# Reshaping an antibody interface against a DUF2789 protein

The starting design is an antibody Fv that sits across helices and loops of its target, a DUF2789 domain-containing protein from Gammaproteobacteria.

Target: MLGDIEYNINELFKQLGLECSDEAVDTFIKANQLPEEVKLVEAPFWTEQQRAFLKEEYKLDAVWTGPIDELNSRLHSDNMQN

Starting design: VH: EVQLEQSGAELMKPGASVKISCKATGYDLTKSAMEWIKQRPGHSLEWIGEIFIYNGVIYYNEKVKGKVTFTADASSNTAYMQLSSLTSEDSAVYYCARPSEYGSYWGQGTTLTVSS VL: DIELTQSPATLSVTPGDSVSLSCRASQSVFDFLHWYQQKSHESPRLLIKYADELESGIPSRFSGSGSGTDFTLSINSVETEDFGVYFCQQTLSTTHTFGGGTKLDIK

The predicted pose of the binder on its target:
Amino acid sequence: MLGDIEYNINELFKQLGLECSDEAVDTFIKANQLPEEVKLVEAPFWTEQQRAFLKEEYKLDAVWTGPIDELNSRLHSDNMQN
Amino acid sequence: EVQLEQSGAELMKPGASVKISCKATGYDLTKSAMEWIKQRPGHSLEWIGEIFIYNGVIYYNEKVKGKVTFTADASSNTAYMQLSSLTSEDSAVYYCARPSEYGSYWGQGTTLTVSS
Amino acid sequence: DIELTQSPATLSVTPGDSVSLSCRASQSVFDFLHWYQQKSHESPRLLIKYADELESGIPSRFSGSGSGTDFTLSINSVETEDFGVYFCQQTLSTTHTFGGGTKLDIK
């Protein structure tokens, strides 16, 4: 399903070691909504390696910047009307 | 503007319990997190733990597990740390702090003195 | 726990000197390393976040560098208000830890 597409949120989840189907991604996001005051890398549910990946890949790699921005936006969607 | 205002100094006897308050103004504590830090005289800063008030997740430093309890009151926008079974080793200044991603805000500190 | 070792323990300087303070982690913390300043009778103040990001309102004479296990706080041309104790902190792990501090004294 995902192997012939661009870097996307499903591939990001795979890199994070998470279940990466569309349903798994949606379930994770709905279950783990963050308030505006809790930043993506501060969230309590990341492992050390997941937290490091998100911070470093965003800082250094344009390939993952889009998927990480999407993840961040969707994890904050209950706070905002974006 | 963001401010964290802590309760005043406490003088306690060994074996007692104490509850230190940290009132937040300028933001909604129930949508955020709070850290607690200890500093004994002549010692470095010691992380006690963190409470994510928005979802109720709490992390305690393993070294203080069983001694410390974090709570919060939404109606007063105030976080609390309770210390039980006080000993002289608990004499310190205690700080509440907002997580560093938001431009670290620290309370003024609460001095706890435990003396026999 | 991830241990942070700061050196030197005390550094005596004259205003106008430039200094570097070291923080070494017992294992890689990537760039999850932050620097604080604590003046006498005050709460700590955040100076640098994520190794090299200057906090808003902090003078540009402060800078941070490093990644992994070896980090440096630099103060270019120390001013009299800079004297105090400097702490590093890591936030990669769930249990946050602080270094032992470096005291910056006036000579």
């Amino acid at each position: 399903m995902l192997g012939d597409i661009e870097y996307n949120i499903n591939e990001l989840f795979k890199q994070l070691g998470l279940e990466c189907s569309d349903e798994a991604v949606d379930t994770f996001i709905k279950a783990n909504q963050l308030p505006e005051e809790v930043k993506l890398v501060e969230a309590p549910f990341w492992t050390e390696q997941q937290r490091a990946f998100l911070k470093e890949e965003y800082k250094l790699d344009a390939v993952w910047t889009g998927p990480i921005d999407e993840l961040n936006s969707r994890l904050h969607s209950d706070n905002m009307q974006n | 503007e963001v401010q964290l205002e802590q309760s005043g100094a406490e003088l306690m006897k060994p074996g007692a319990s104490v509850k230190i308050s940290c009132k937040a103004t300028g933001y909604d504590l129930t949508k955020s997190a709070m850290e607690w830090i200890k500093q004994r005289p002549g010692h470095s800063l010691e992380w006690i733990g963190e409470i994510f008030i928005y979802n109720g997740v709490i992390y305690y430093n393993e070294k203080v597990k069983g001694k410390v309890t974090f709570t919060a009151d939404a109606s007063s926008n105030t976080a609390y740390m309770q210390l039980s079974s006080l000993t002289s080793e608990d004499s310190a200044v205690y700080y509440c702090a907002r997580p560093s991603e938001y431009g670290s805000y620290w309370g003024q500190g609460t001095t706890l003195t435990v003396s026999s | 726990d991830i241990e942070l070792t700061q050196s030197p323990a005390t550094l005596s300087v004259t205003p106008g000197d430039s200094v570097s303070l070291s923080c070494r982690a017992s294992q890689s913390v990537f760039d999850f390393l932050h620097w604080y300043q604590q003046k006498s009778h005050e709460s700590p103040r955040l100076l640098i976040k994520y190794a090299d990001e200057l906090e808003s309102g902090i003078p540009s004479r402060f800078s941070g560098s490093g990644s992994g296990t070896d980090f440096t706080l630099s103060i270019n041309s120390v001013e009299t208000e800079d004297f105090g104790v400097y702490f590093c902190q890591q936030t990669l792990s769930t249990t946050h830890t602080f270094g032992g501090g470096t005291k910056l004294d006036i000579k």

Antibody residues are marked HC (heavy chain) or LC (light chain) and numbered sequentially along each chain. Unmarked residues belong to the target. The HC loops cover Pro35 through Pro44, while the LC loops meet a helical stretch from Glu48 to Lys59. All structures and outcomes here are computed predictions, not measurements.

## The Pro44 patch and neighboring loops

The first candidate combines HC F52L and LC F30Y. HC Phe52 rests on Pro44, and LC Phe30 lies against Ala52 and Glu56. Predicted affinity is lower, so the starting design remains the running best. The complex cannot be modelled reliably, leaving no contacts to explain the loss.

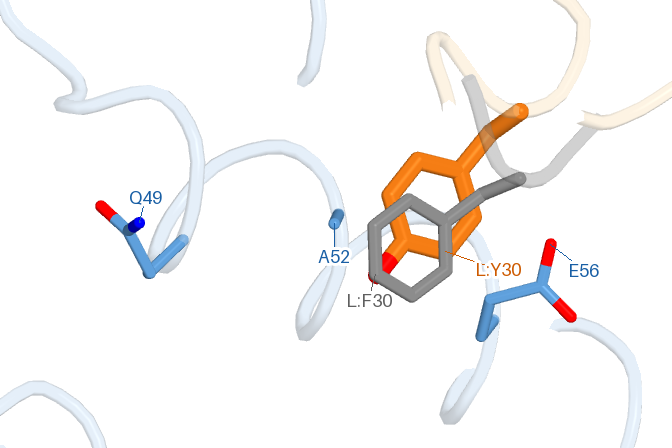
LC F30Y, with the old side chain gray, the new one orange, and target Gln49, Ala52 and Glu56 blue. In every panel, a dashed line is a polar contact in that particular model; the text follows the consensus of the predictions, so the two can differ.

HC V57I lengthens a valine that only grazes Pro44. This is a better predicted binder and becomes the running best. Isoleucine sits against the proline ring, so its extra carbon probably fills a small gap.

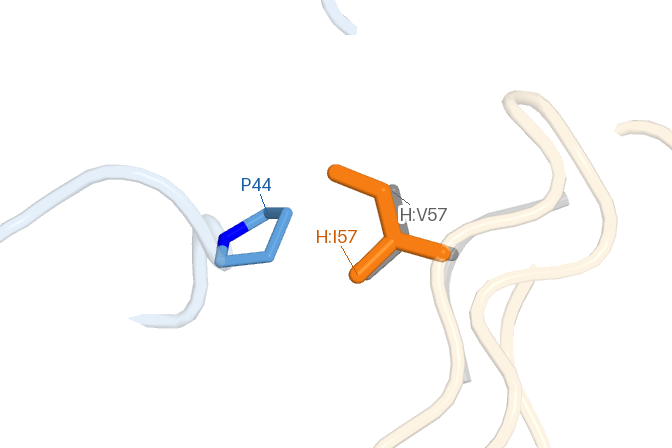
HC V57I beside target Pro44.

Next come HC Y59E, LC F30L and LC E53D together. HC Tyr59 touches Pro44 and hydrogen-bonds to its backbone, LC Phe30 covers Ala52 and Glu56, and LC Glu53 forms a salt bridge with Lys55. Predicted affinity is far lower, and all three are dropped. No dependable binding geometry emerges. Losing two aromatic rings may matter, but no single replacement can be blamed.

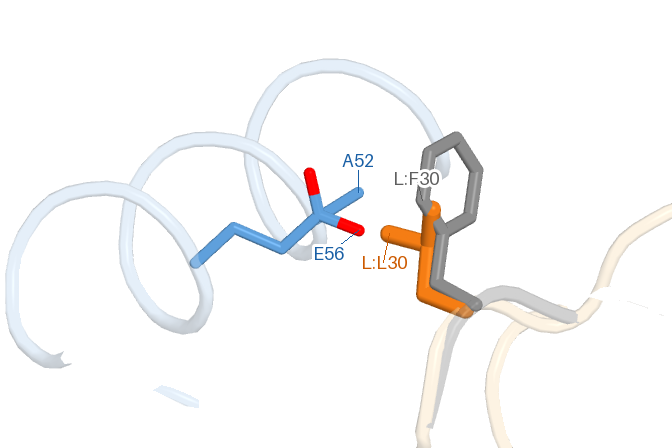
LC F30L overlaid on the earlier design's pose, near target Ala52 and Glu56.

HC Y59F removes just the hydroxyl from that tyrosine on Pro44. Predicted affinity is higher, and the replacement is kept. The hydrogen bond disappears while the ring contact survives, suggesting that the bond did not repay the cost of taking the hydroxyl out of water.

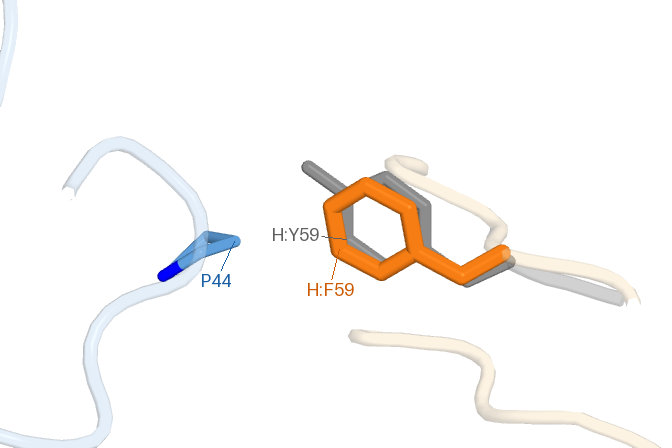
HC Y59F beside target Pro44.

HC A33I and HC P99R enlarge two residues that have no consistent contact with the target. The result is a better predicted binder, and both carry forward. HC Ile33 reaches Val38, and HC Arg99 lies against Glu42. Nearby, HC Phe52 picks up Ala43, HC Ser100 meets Glu37, and HC Glu101 pairs its backbone with that of Glu37. Hydrophobic contact and complementary charge could both contribute.

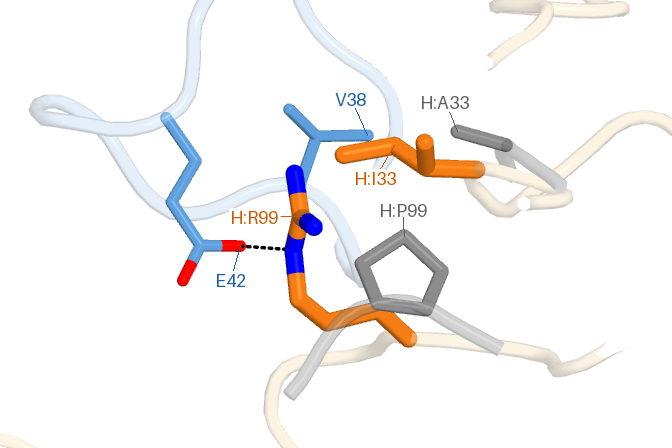
HC A33I and HC P99R with target Val38 and Glu42.

HC F52Y adds a hydroxyl to the ring covering Ala43 and Pro44. Predicted affinity is about the same, so the running best stands. Tyrosine keeps both contacts and hydrogen-bonds to the Glu42 backbone, perhaps merely trading a bond to water for one to protein.

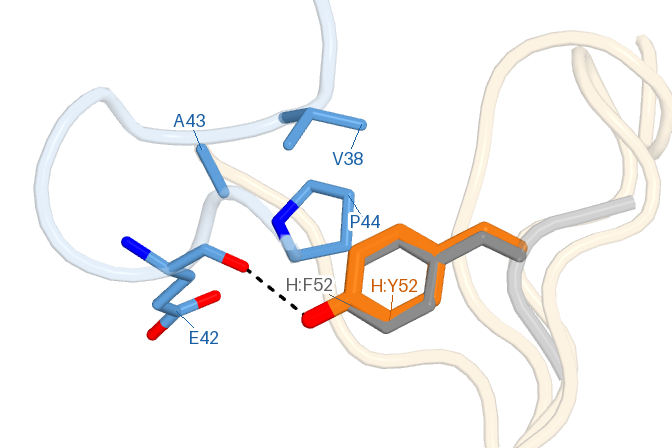
HC F52Y among target Val38, Glu42, Ala43 and Pro44.

## The lysine-bearing helix and the HC contacts beside it

LC D31I removes an aspartate that forms salt bridges with Lys55 and Lys59. The candidate is a comparable predicted binder and is not adopted. Isoleucine still touches Lys55, but both bridges go, along with some HC contacts to Ala43 and Glu37. These charge pairs may contribute little overall.

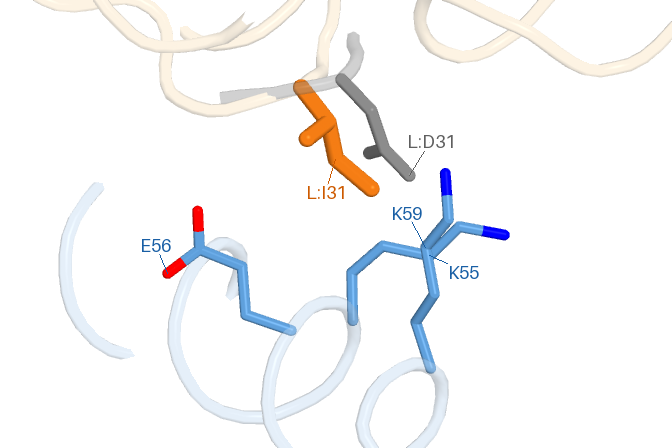
LC D31I near target Lys55, Glu56 and Lys59.

Another candidate joins HC N55F, HC Y102L and LC D52E. HC Asn55 skims Pro44, HC Tyr102 lies on Glu36 and Glu37 and hydrogen-bonds to the former, and LC Asp52 pairs with Lys59. It is a far poorer predicted binder and is set aside. HC Phe55 reaches Asn32, Leu34 and Phe45, and LC Glu52 preserves the salt bridge. However, HC Leu102 hardly reaches Glu37, and HC Ile33 leaves Val38. Losing the tyrosine is a plausible cause, though the added phenylalanine could also disturb the fit.

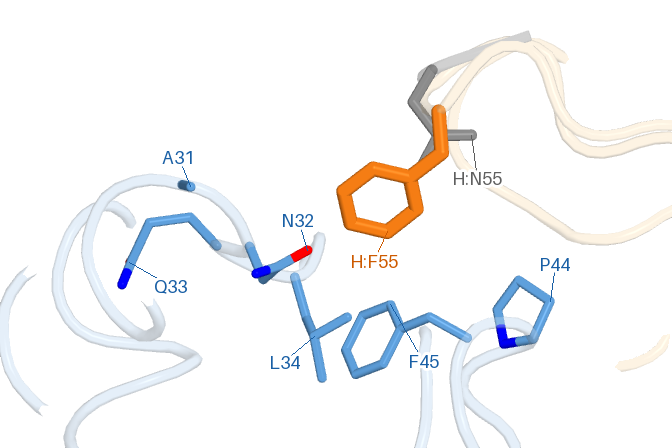
HC N55F with target Asn32, Leu34, Pro44 and Phe45.

LC Y50E replaces a tyrosine that touches Lys39, Val41 and Lys55 and hydrogen-bonds to Glu42. Predicted affinity hardly moves, and tyrosine stays. Glutamate forms salt bridges with both lysines, while LC Asp52 loses its bridge to Lys59. The gains and losses seem to cancel.

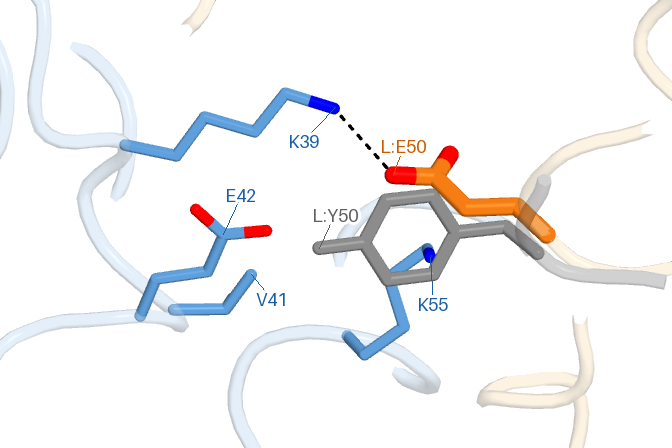
LC Y50E among target Lys39, Val41, Glu42 and Lys55.

HC L29I, at a position without lasting target contact, comes with two reversions: HC I33A at the Val38 contact and HC F59Y at the Pro44 contact. Predicted affinity is lower, leaving the running best in place. HC Ile29 also stays clear of the target, HC Ala33 scarcely reaches Val38, and HC Tyr59 regains its hydrogen bond. The loss fits the earlier gains involving HC positions 33 and 59, although the effects cannot be separated here.

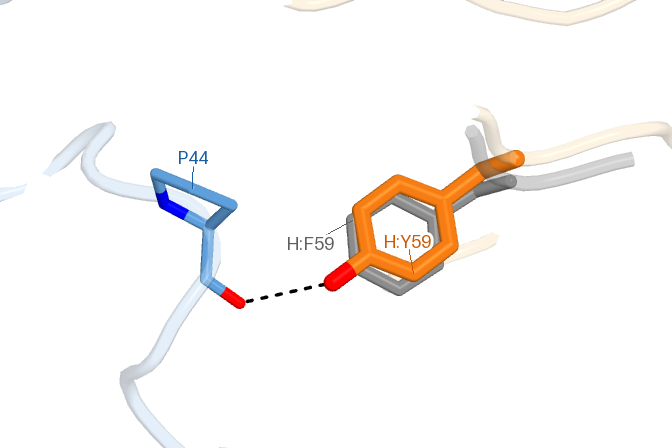
HC F59Y beside target Pro44.

## The CDR3 loops and adjacent positions

LC F32Y and LC L92W arrive together. LC Phe32 contacts Val41, Arg51 and Lys55, while LC Leu92 touches Glu48 and hydrogen-bonds through its backbone to Arg51. Predicted affinity is much lower, and neither is kept. LC Tyr32 loses Arg51, and LC Trp92 settles on Ala52 and Lys55, with its backbone bond moving to Lys55. The added bulk may displace these loops along the helix.

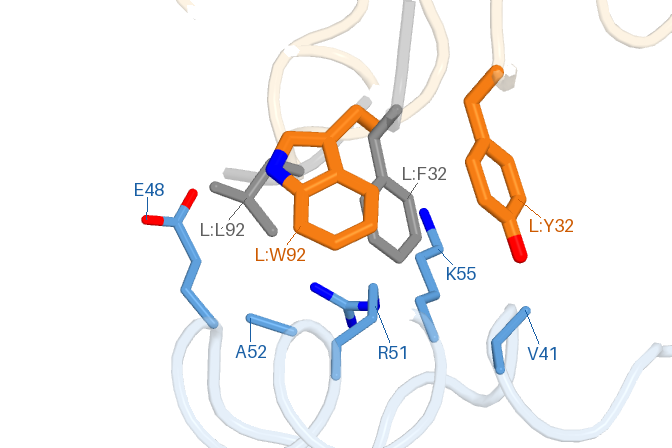
LC F32Y and LC L92W with target Val41, Glu48, Arg51, Ala52 and Lys55.

HC F52Y returns alongside HC I53P and HC E101Q. HC Phe52 covers Ala43 and Pro44, and HC Ile53 has no regular target partner. HC Glu101 touches Lys39 and Glu37, sharing a backbone hydrogen bond with the latter. This better predicted binder becomes the running best. HC Gln101 retains those contacts and bonds to the Glu36 backbone, HC Tyr52 bonds to the Glu42 backbone, and HC Lys31 and HC Ser32 engage Glu37. Since HC F52Y alone made little difference, the gain probably involves removing a negative charge beside an acidic loop, reshaping CDR-H2 with proline, or both.

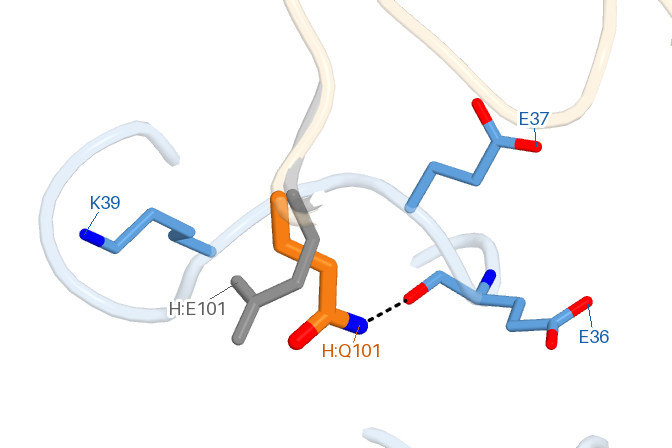
HC E101Q near target Glu36, Glu37 and Lys39.

HC Q101R puts a positive charge where glutamine meets Glu36, Glu37 and Lys39. Predicted affinity is essentially unchanged, so glutamine remains. Arginine adds a salt bridge to Glu36 and a hydrogen bond to the Val38 backbone, but the cost of ordering and dehydrating its long side chain may offset them.

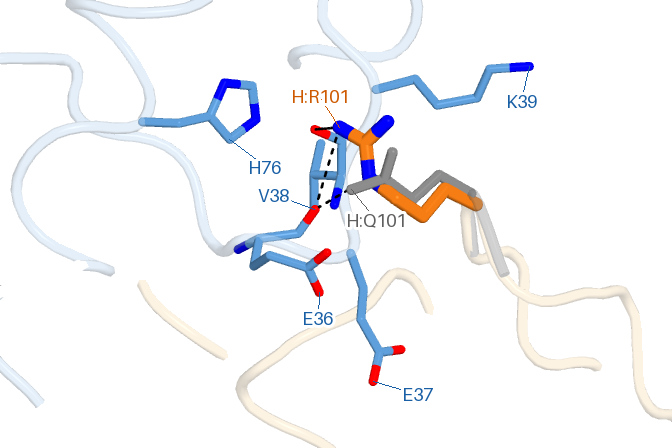
HC Q101R with target Glu36, Glu37, Val38 and Lys39.

LC L92Y changes only the leucine that contacts Glu48 and Arg51. This makes a poorer predicted binder, and leucine is retained. Tyrosine engages Lys55 and Glu56 instead, and LC Phe32 loses Arg51. The backbone bond moves to Lys55, as it did with tryptophan, suggesting that large rings here shift how the LC sits.

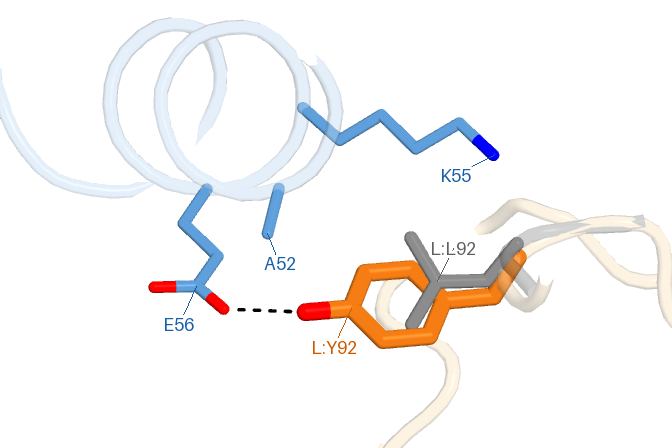
LC L92Y, with the earlier binder overlaid on the new pose, near target Ala52, Lys55 and Glu56.

LC F32L replaces the ring that now spans Val41, Arg51, Ala52 and Lys55. Predicted affinity is lower, so the running best holds. Leucine keeps the other partners but misses Ala52, and LC Tyr50 loses Lys55. The smaller side chain probably fills this space less well.

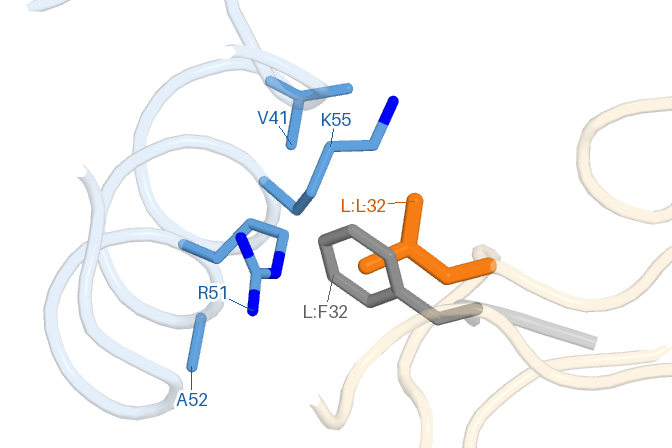
LC F32L among target Val41, Arg51, Ala52 and Lys55.

## The whole interface

The best design overall carries HC A33I, F52Y, I53P, V57I, Y59F, P99R and E101Q, with the LC unchanged. It is a far better predicted binder than the start, and its interface is modelled with confidence.

Final design: VH: EVQLEQSGAELMKPGASVKISCKATGYDLTKSIMEWIKQRPGHSLEWIGEIYPYNGIIFYNEKVKGKVTFTADASSNTAYMQLSSLTSEDSAVYYCARRSQYGSYWGQGTTLTVSS VL: DIELTQSPATLSVTPGDSVSLSCRASQSVFDFLHWYQQKSHESPRLLIKYADELESGIPSRFSGSGSGTDFTLSINSVETEDFGVYFCQQTLSTTHTFGGGTKLDIK

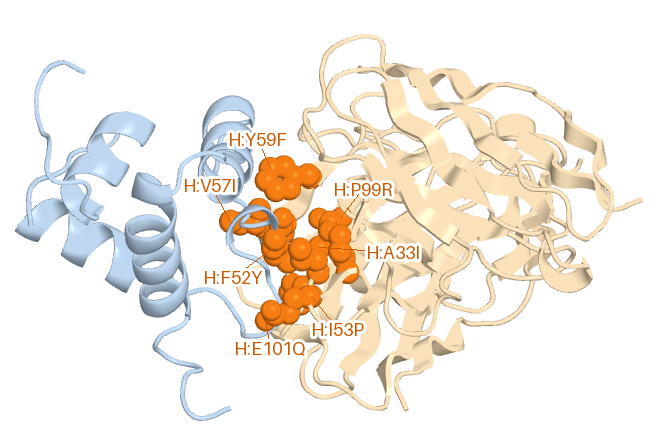
The final complex, with the target pale blue, the binder pale orange, and side chains that differ from the start as orange spheres.

The predictions favor hydrophobic cover for Pro44: isoleucine at HC 57, phenylalanine at HC 59, and phenylalanine or tyrosine at HC 52. Around Glu36, Glu37 and Glu42, they favor positive or neutral polar partners, namely HC Arg98, HC Arg99, HC Tyr102 and glutamine or arginine at HC 101, with HC Ile33 covering Val38. Support for this second group comes mostly from contacts and combined replacements.

On the helix, the predictions favor keeping LC Phe32 and LC Leu92, while LC 31 tolerates isoleucine and LC 50 tolerates glutamate. They argue against large rings at LC 92 and against stripping several aromatic contacts at once. An added hydrogen bond or salt bridge is not enough by itself to raise predicted affinity.